# Designing a minibinder against an arginine repressor

The target is an arginine repressor from an unclassified Gemmatimonadota bacterium.

Target sequence: MKAKRHAAILQLVRDHQIPNQERLRELLEKEGFEVTQATLSRDMRDLGLIKATADDGTHYYATQDDELLPAPQLAPLVPSLLLRSDSVGTFLVLRTPTGSASALAAALDHENWPEVIGSIAGDDTVLLICKNVPDRQKLARRIAELAGRGR

Starting binder sequence: GPDELLRVYRRLARFVRRLIRESRDLSDAERAELRRDYRRLRDGFGRAFSRGLYSTALWTAHFWARRIRRRYVRDDDDRREIRAIIRQLRAVR

This is the structural model for those sequences.
């Protein structure tokens, strides 16, 4: 009974954007499961459901498998994935093979270096934004040092 | 480990190729975009995996699985399948 009810909850959450607990209870009743709000609240906690936000700002229940993974470590990525870097004023431009820029950018963001005030990633390019040229020069040195370690 | 990661990646790749081939919900333009995103997934994952960067390969597969789900998956059966794949990716050690 409980195992079947939990499976139904997970199915409903996967198949519908469910904004609140009363709506989930109503859908469960349609599936043949009569539960109190107290029982349903305990089930949701046991299943590890979270509130997620849709693109239009509304909330819905989701499973934890929608959570982001930790960013990868930067140090091994640079020598493996960086094709070239170029500086323009306070910008540092990093080029990668197609499909690799997002991982590199995530790793850079995780480092939280003070020289970087922001970044943008495309498919093969990461733009790093610094507040002044000295900071960009420091950033370029950090990147070059990491690139040299993989040699 | 790496064997499990590769198995889950292959499940993801099969799902995406089937979506490209068979989805009735995608316009021609959306299907072309999905083909490009699949190449990005394949190349990014393959490059990281072949170089022993397994955490990067895992992150890449997870990133694209979530992005493909958001942009291209509209059928409830397909949504269930891609969510199962994402769950497997999170479980890889």
């Amino acid at each position: 009974m409980k195992a079947k009810r939990h499976a139904a909850i997970l199915q409903l959450v996967r198949d519908h954007q469910i904004p609140n607990q009363e709506r989930l209870r109503e859908l469960l009743e349609k599936e043949g499961f009569e539960v109190t709000q107290a029982t349903l609240s305990r089930d949701m906690r046991d299943l590890g459901l979270i509130k997620a936000t849709a693109d239009d700002g509304t909330h819905y229940y989701a499973t934890q498998d929608d959570e982001l993974l930790p960013a990868p470590q930067l140090a091994p990525l640079v020598p493996s994935l960086l094709l070239r870097s170029d500086s323009v004023g306070t910008f540092l431009v990093l080029r990668t093979p197609t499909g690799s820029a997002s991982a590199l950018a995530a790793a850079l963001d995780h480092e939280n270096w003070p020289e970087v005030i922001g970044s943008i990633a495309g498919d093969d390019t990461v733009l790093l934004i610094c507040k002044n040229v000295p900071d960009r020069q420091k950033l370029a040195r950090r990147i070059a040092e990491l690139a040299g370690r993989g040699r | 480990g790496p064997d499990e990661l590769l198995r889950v990646y292959r499940r993801l790749a099969r799902f995406v190729r089937r979506l490209i081939r068979e989805s009735r919900d995608l316009s021609d333009a959306e299907r072309a975009e999905l083909r490009r995103d699949y190449r990005r997934l394949r190349d990014g994952f393959g490059r990281a995996f072949s170089r022993g960067l397994y955490s990067t390969a895992l992150w890449t597969a997870h990133f694209w699985a979530r992005r493909i789900r958001r942009r291209y998956v509209r059928d409830d059966d397909d949504r269930r399948e891609i969510r199962a794949i994402i769950r497997q990716l999170r479980a890889v050690r």

All structures and binding effects described here are computed predictions, not measurements.

## Binder helix 3 and the target loop around Leu69

Step 1 takes the starting design as the current lead and makes two substitutions in its helix 3, His62 to Arg and Arg66 to Lys. His62 packs on target Leu69, while Arg66 lies against target Asp66 and hydrogen-bonds to its backbone. The predicted effect is strongly negative, and the variant cannot be placed reliably on the target. Lysine keeps arginine's charge but offers fewer hydrogen-bond donors, and arginine lacks histidine's compact ring. Either difference could matter.

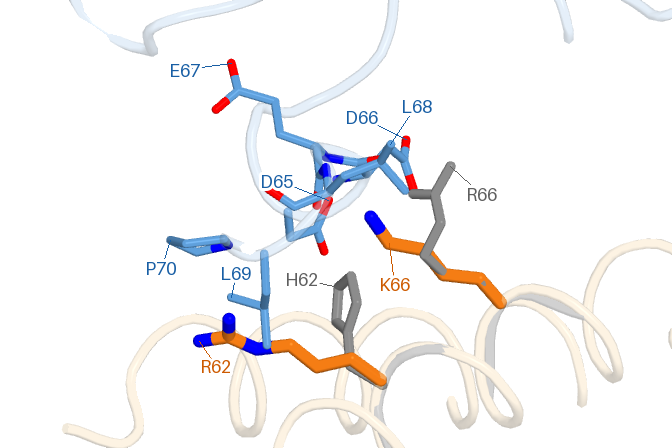
His62 to Arg and Arg66 to Lys beside target residues Asp65 to Pro70, with old side chains in gray, new ones in orange and the target in blue. Each close-up shows one of several predicted models, with close polar atoms joined by dashes; the description keeps to bonds found in a majority of the models.

Step 2 changes Ser55 to His and Leu58 to Phe, both in helix 3. Ser55 only grazes target Pro72, and Leu58 rests on target Leu69. The modelled interaction gets much weaker, with no dependable bound arrangement. Two larger rings may crowd the target loop, though their effects cannot be separated.

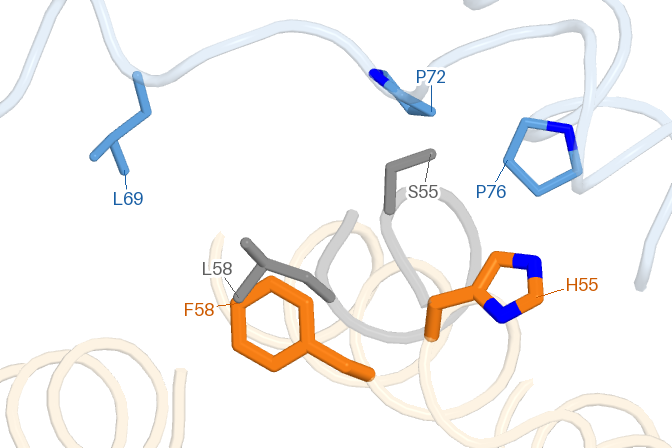
Ser55 to His and Leu58 to Phe near target Leu69, Pro72 and Pro76.

Step 3 pairs Leu58 to Gly, at the contact with target Leu69, with Ile86 to Val, at a helix 4 position that has no consistent target partner. Here the predicted effect is heavily negative, and the complex becomes uncertain. Glycine removes a hydrophobic side chain and tends to destabilize helices, so it is the likelier cause, but Val86 may contribute.

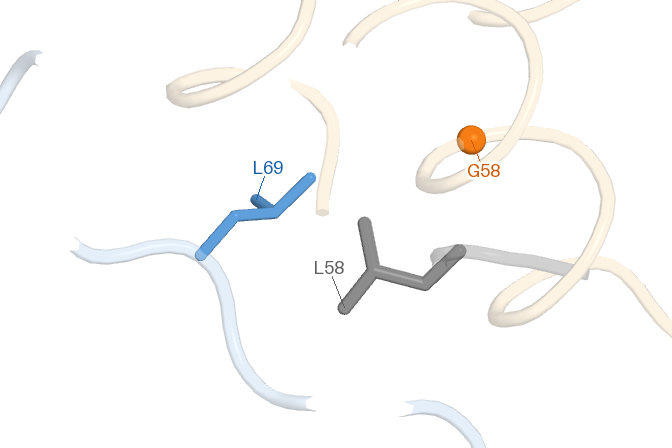
Leu58 to Gly next to target Leu69.

Step 4 makes a single substitution, Ser55 to Val, at the glancing contact with target Pro72. The modelled interaction weakens sharply, and no convincing complex emerges. So light a contact does not explain the loss. Perhaps the position needs a small polar residue, as both valine and the earlier histidine are bulkier than serine.

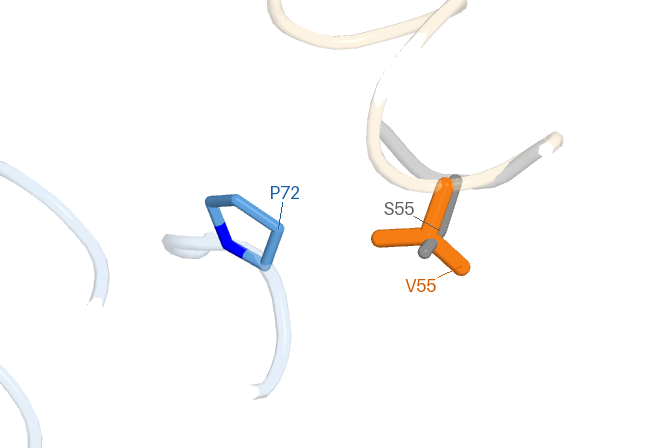
Ser55 to Val beside target Pro72.

In step 5, Arg51 goes to His in helix 2 and His62 to Ile in helix 3. Arg51 hydrogen-bonds to the backbone of target Ser80, and His62 leans on target Leu69. The predicted effect is very negative, leaving the binder's placement unresolved. His51 may be too short to reach the backbone, or branched Ile62 may fit poorly where a flat ring sat.

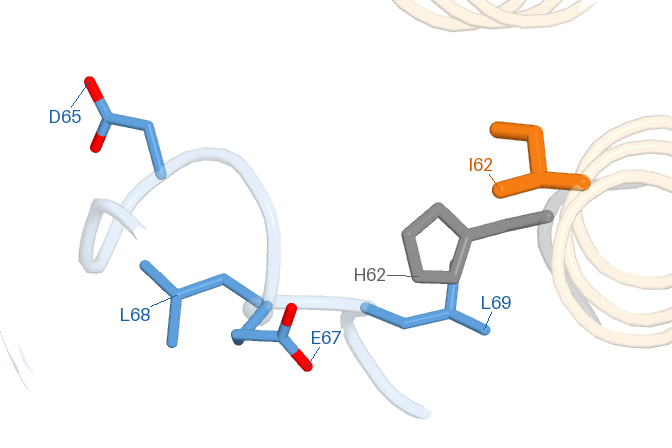
His62 to Ile near target Asp65, Glu67, Leu68 and Leu69.

## Binder helix 4 and target Arg14 and Asp65

Step 6 changes Arg87 to Tyr and Arg90 to Tyr. Arg87 sits near target Arg14, a like charge, and Arg90 packs on target Asp65. The modelled interaction becomes far weaker, with no trustworthy binding geometry. Removing a repulsion might seem helpful, but the pair also takes two positive charges away from an acidic target loop, which may cost more.

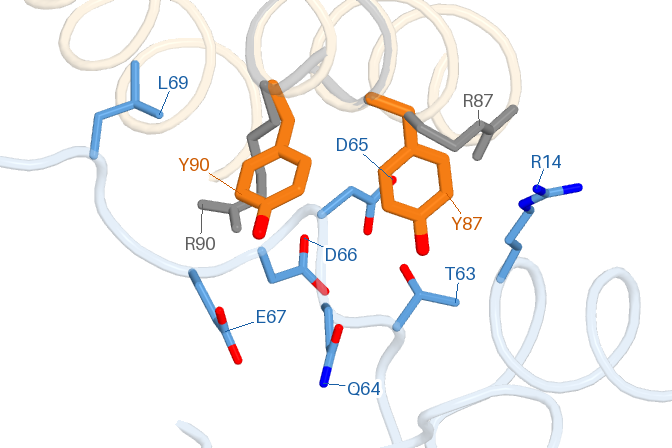
Arg87 to Tyr and Arg90 to Tyr near target Arg14, Asp65, Asp66 and Glu67.

## Binder helices 2 and 3 around target Pro72 and Gly99

Step 7 changes Trp59 to Leu in helix 3. The tryptophan spans target Pro72 and the helical residues Ser102, Ala103 and Ala106. A large negative effect is predicted, and the binder no longer has a well-defined place on the target. Leucine is hydrophobic too, but probably cannot cover the surface that the broad indole ring does.

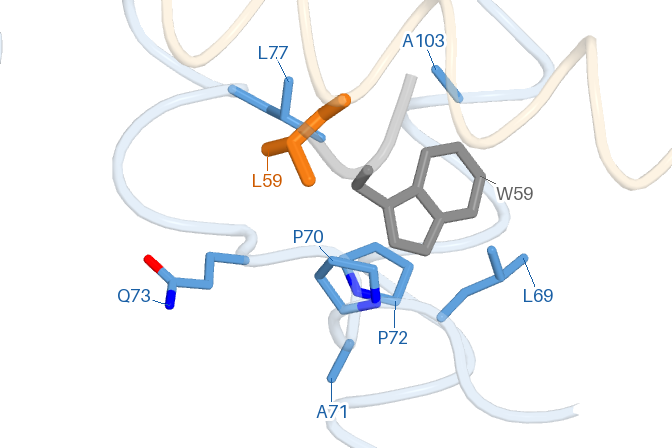
Trp59 to Leu among target Leu69, Pro72, Leu77 and Ala103.

Step 8 combines Trp59 to Leu, at that same patch, with Arg40 to Ser in helix 2. Arg40 packs against target Asp123 and forms a salt bridge with it. The modelled interaction is much weaker and the complex ill-defined. Leu59 alone does as much, so we learn little about Ser40 except that it does not make up the loss.

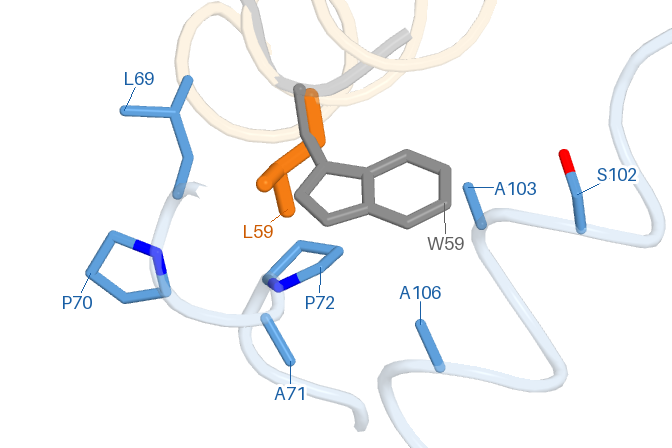
Trp59 to Leu facing target Pro72, Ser102, Ala103 and Ala106.

Step 9 makes Asp43 to Thr in helix 2 and Leu53 to Ile in the following loop. Asp43 brushes target Thr98, and Leu53 packs on target Pro76. The predicted effect is markedly negative, with no credible docked structure. Both new residues branch close to the backbone, which could disturb the local shape, but the contacts offer no clear explanation.

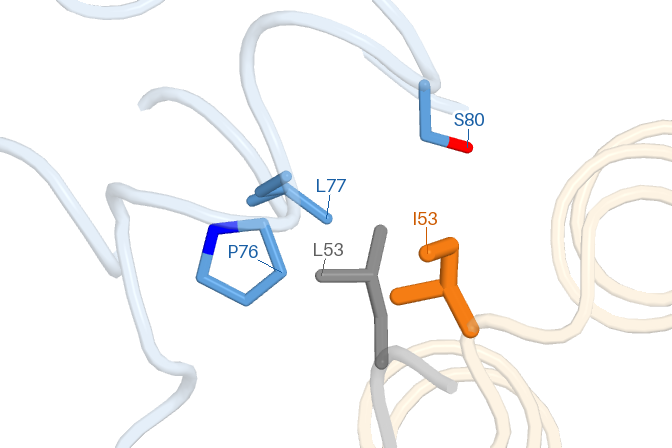
Leu53 to Ile near target Pro76, Leu77 and Ser80.

Step 10 changes Ala48 to Met in helix 2 and Thr60 to His in helix 3. Ala48 has no regular target contact, and Thr60 just reaches target Ala103. The modelled interaction gets stronger, and this variant becomes the current lead. Met48 packs on target Leu81, while His60 lightly touches target Gly99. Binder Arg40 gains packing on target Gly99, and binder Thr56 on target Pro72. Meanwhile, binder Arg47 loses its contact with target Leu81 and its hydrogen bonds to target Thr98 and Ser100. Methionine plausibly fills space that alanine cannot reach, although neither substitution is tested alone.

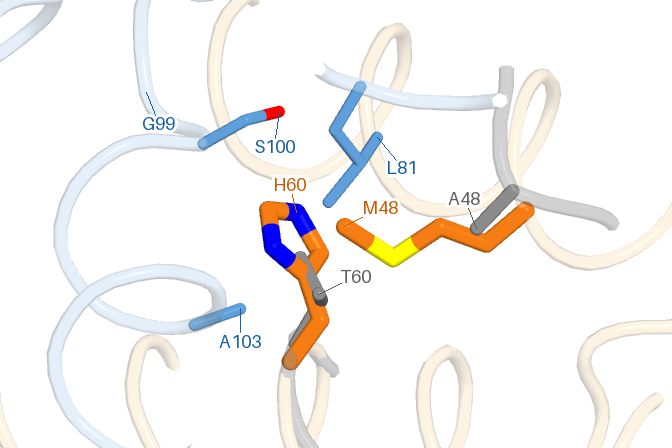
Ala48 to Met and Thr60 to His with target Leu81, Gly99, Ser100 and Ala103.

## Binder positions 62, 59 and 40

Step 11 introduces Val8 to Leu in helix 1 and His62 to Tyr. Val8 makes no lasting target contact, while His62 in the current lead packs on target Leu68 and Leu69. The predicted effect is severely negative, and the binding mode is unclear. Tyrosine could be awkward against the loop, or Leu8 could alter the binder's own packing.

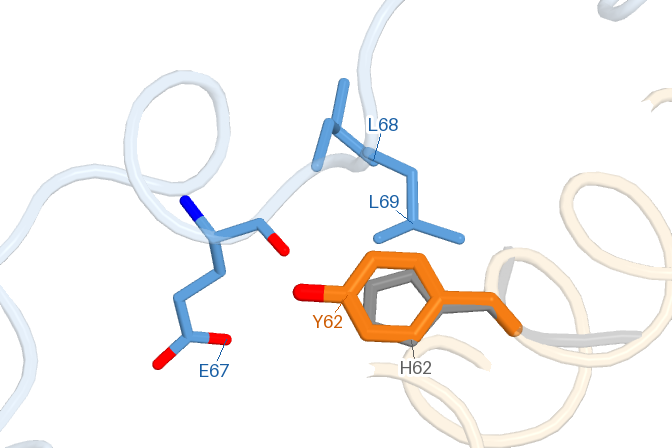
His62 to Tyr beside target Glu67, Leu68 and Leu69.

Step 12 tries Trp59 to Ile. The tryptophan now touches target Leu69 as well as Pro72, Ser102, Ala103 and Ala106. The modelled interaction gets far weaker, and no reliable complex forms. Taken with the leucine result, this suggests that the site needs the size and flat shape of the ring in addition to hydrophobicity.

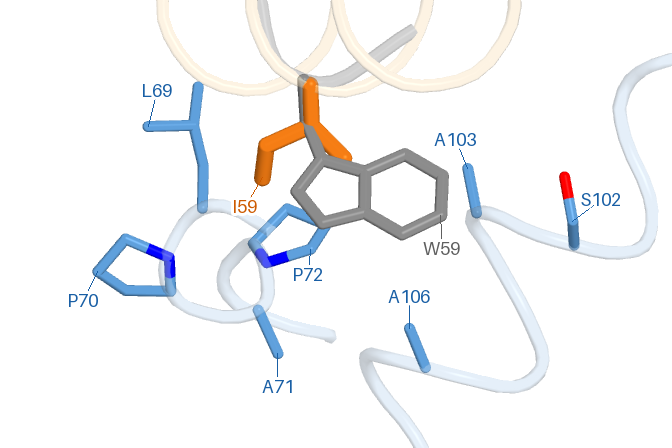
Trp59 to Ile among target Leu69, Pro72, Ser102, Ala103 and Ala106.

Step 13 changes Arg40 to Glu. The arginine packs on target Thr98, Gly99 and Asp123, forming a salt bridge with the last. The predicted effect is negative. Glu40 still lies against target Asp123, but now puts one negative charge beside another, the likely source of the penalty. Binder Met48 also shifts from target Leu81 to Ser100, and binder Leu53 leaves target Pro76.

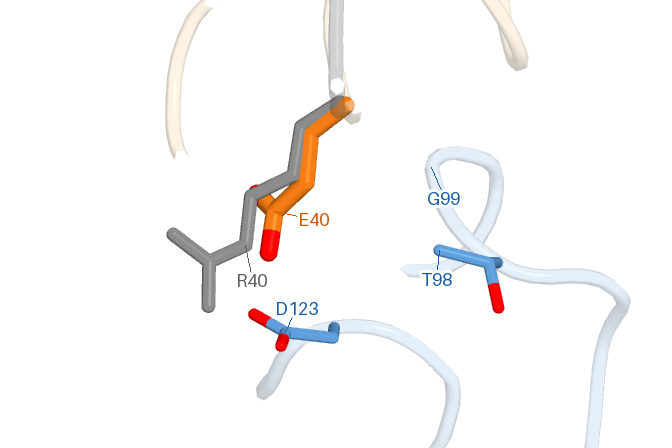
Arg40 to Glu near target Thr98, Gly99 and Asp123.

Step 14 tests His62 to Tyr by itself, at the contact with target Leu68 and Leu69. The modelled interaction weakens greatly, and the binder's position is again in doubt. Tyr62 is therefore enough to account for step 11. The smaller histidine ring seems to suit this loop better.

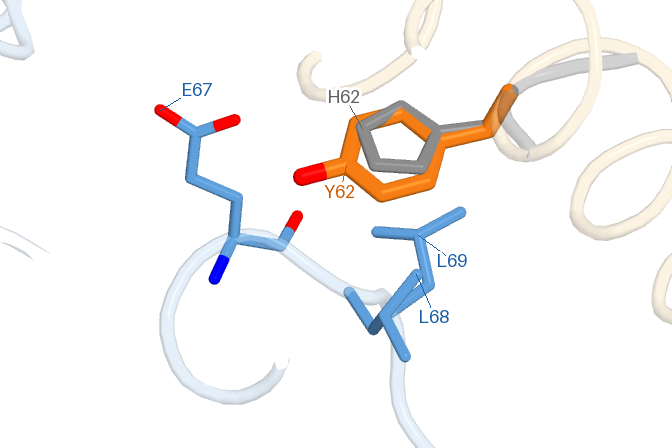
His62 to Tyr against target Glu67, Leu68 and Leu69.

## Binder helix 2 and target Ser80, Pro97 and Asp123

Step 15 combines Arg47 to Tyr in helix 2 with His62 to Tyr. Arg47 packs on target Pro97, and His62 on target Leu68 and Leu69. The predicted effect is negative, though less so than for Tyr62 alone. Tyr47 packs on target Leu81 and Pro97 and hydrogen-bonds to the backbone of target Ser80, a bond that binder Arg51 gives up. Tyr62 keeps target Leu69, loses Leu68 and hydrogen-bonds to the backbone of Glu67. Comparison with step 14 suggests that Tyr47 partly offsets the cost of Tyr62.

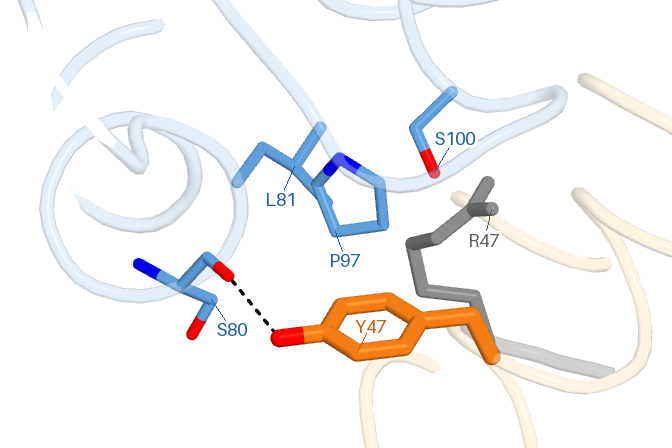
Arg47 to Tyr near target Ser80, Leu81, Pro97 and Ser100.

Step 16 pairs Arg47 to Tyr, at the contact with target Pro97, with Arg69 to Lys in helix 3. Arg69 has no stable target partner in the current lead. The predicted effect is positive, and both substitutions are carried forward. Tyr47 again packs on target Leu81 and Pro97 and takes over the Ser80 backbone bond from binder Arg51. Lys69 forms a salt bridge with target Asp66. Binder Met48 moves from target Leu81 to Ser100, binder Asp43 and Leu53 gain packing on target Thr98 and Ser80 respectively, and binder Arg40 loses target Gly99. Tyrosine appears well suited here, with a ring for the nonpolar residues and a hydroxyl for the backbone, but Lys69 may share in the gain.

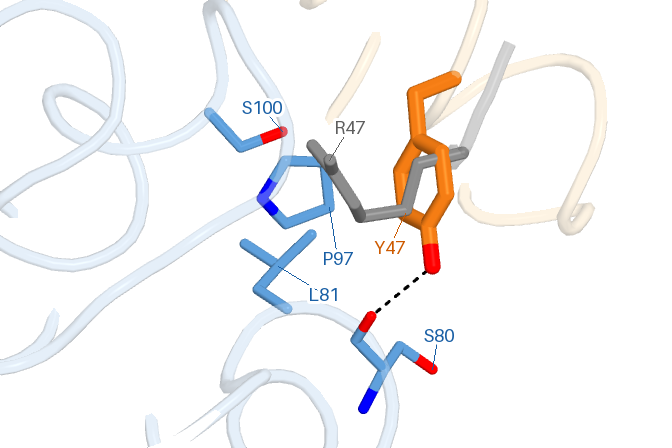
Arg47 to Tyr with target Ser80, Leu81, Pro97 and Ser100.

Step 17 changes Arg40 to Asn, replacing the side chain that packs on target Asp123 and forms a salt bridge with it. The modelled interaction grows stronger, making this the current lead. Asn40 packs on target Gly99 and Asp123 and hydrogen-bonds to the aspartate, while binder Arg36, a turn away, now supplies the salt bridge. Farther off, binder Arg83 comes close to the like charge of target Arg14. The likely advantage is that a short, neutral amide can engage Asp123 without glutamate's repulsion, while a neighbour provides the positive charge.

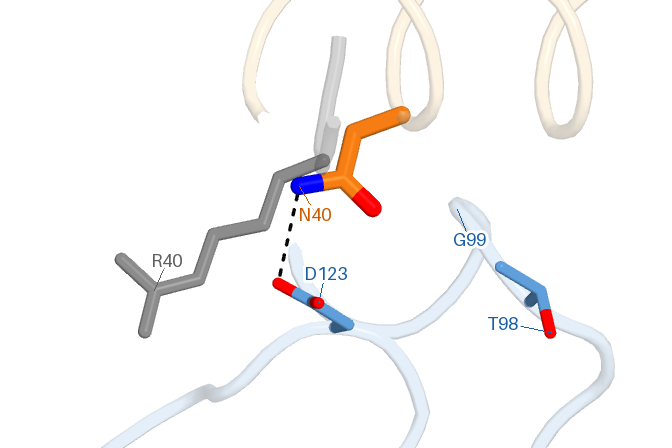
Arg40 to Asn beside target Thr98, Gly99 and Asp123.

## Binder helices 3 and 4 near target Asp55 and Arg14

Step 18 makes Arg67 to Lys in helix 3 and Arg83 to Gln in helix 4. Arg67 skims target Asp55. Arg83 packs on target Arg14 and hydrogen-bonds to its backbone, despite their shared charge. The predicted effect is essentially neutral, so the current lead stays. Lys67 has no persistent target contact, and Gln83 still packs on target Arg14 but hydrogen-bonds to target Asp66 instead. Relief from repulsion may be balanced by the contacts given up.

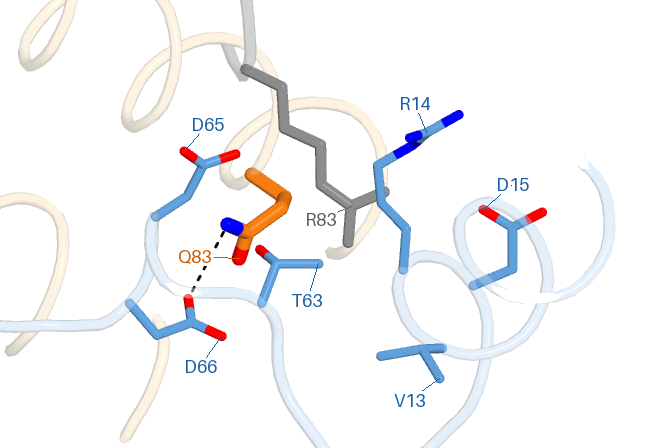
Arg83 to Gln near target Arg14, Asp15, Asp65 and Asp66.

## The interface as a whole

The best design overall comes from step 17 and carries Arg40 to Asn, Arg47 to Tyr, Ala48 to Met, Thr60 to His and Arg69 to Lys. Its modelled interaction is much stronger than that of the starting design, and its interface is predicted with confidence.

Final binder sequence: GPDELLRVYRRLARFVRRLIRESRDLSDAERAELRRDYRNLRDGFGYMFSRGLYSTALWHAHFWARRIKRRYVRDDDDRREIRAIIRQLRAVR

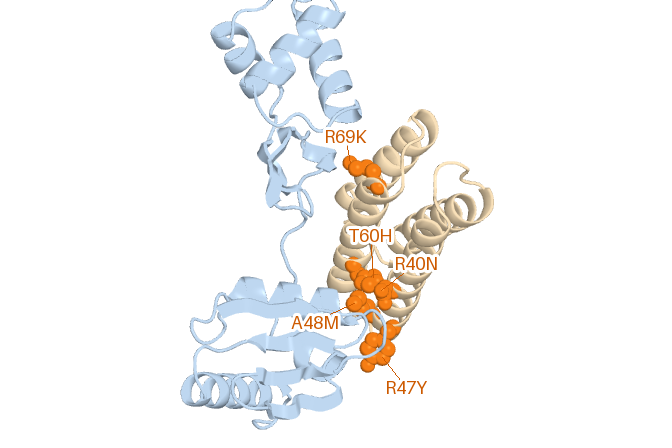
The whole final complex, with the target in pale blue, the binder in pale orange and the side chains that differ from the start as orange spheres.

At the centre, the predictions favor a broad aromatic ring at binder position 59, where tryptophan covers target Leu69, Pro72, Ser102, Ala103 and Ala106. Beside it, they favor histidine at 62 against target Leu68 and Leu69, and small, polar serine at 55. Leu58 is worth keeping, though it is only ever changed alongside another residue.

Along binder helix 2, they favor tyrosine at 47 for target Leu81, Pro97 and the Ser80 backbone, and a neutral hydrogen-bond donor at 40 for target Asp123, supported by binder Arg36. Met48 and His60 are favored as a pair. Positive side chains complement the target's acidic loops: binder Lys69 meets target Asp66, Arg70 meets Asp55, and Arg87 meets Asp65, with binder Arg66 and Arg90 bonding to the nearby target backbone.

The predictions argue against smaller aliphatic residues at binder position 59, tyrosine at 62, valine at 55, a negative charge at 40, and exchanging both Arg87 and Arg90 for tyrosine.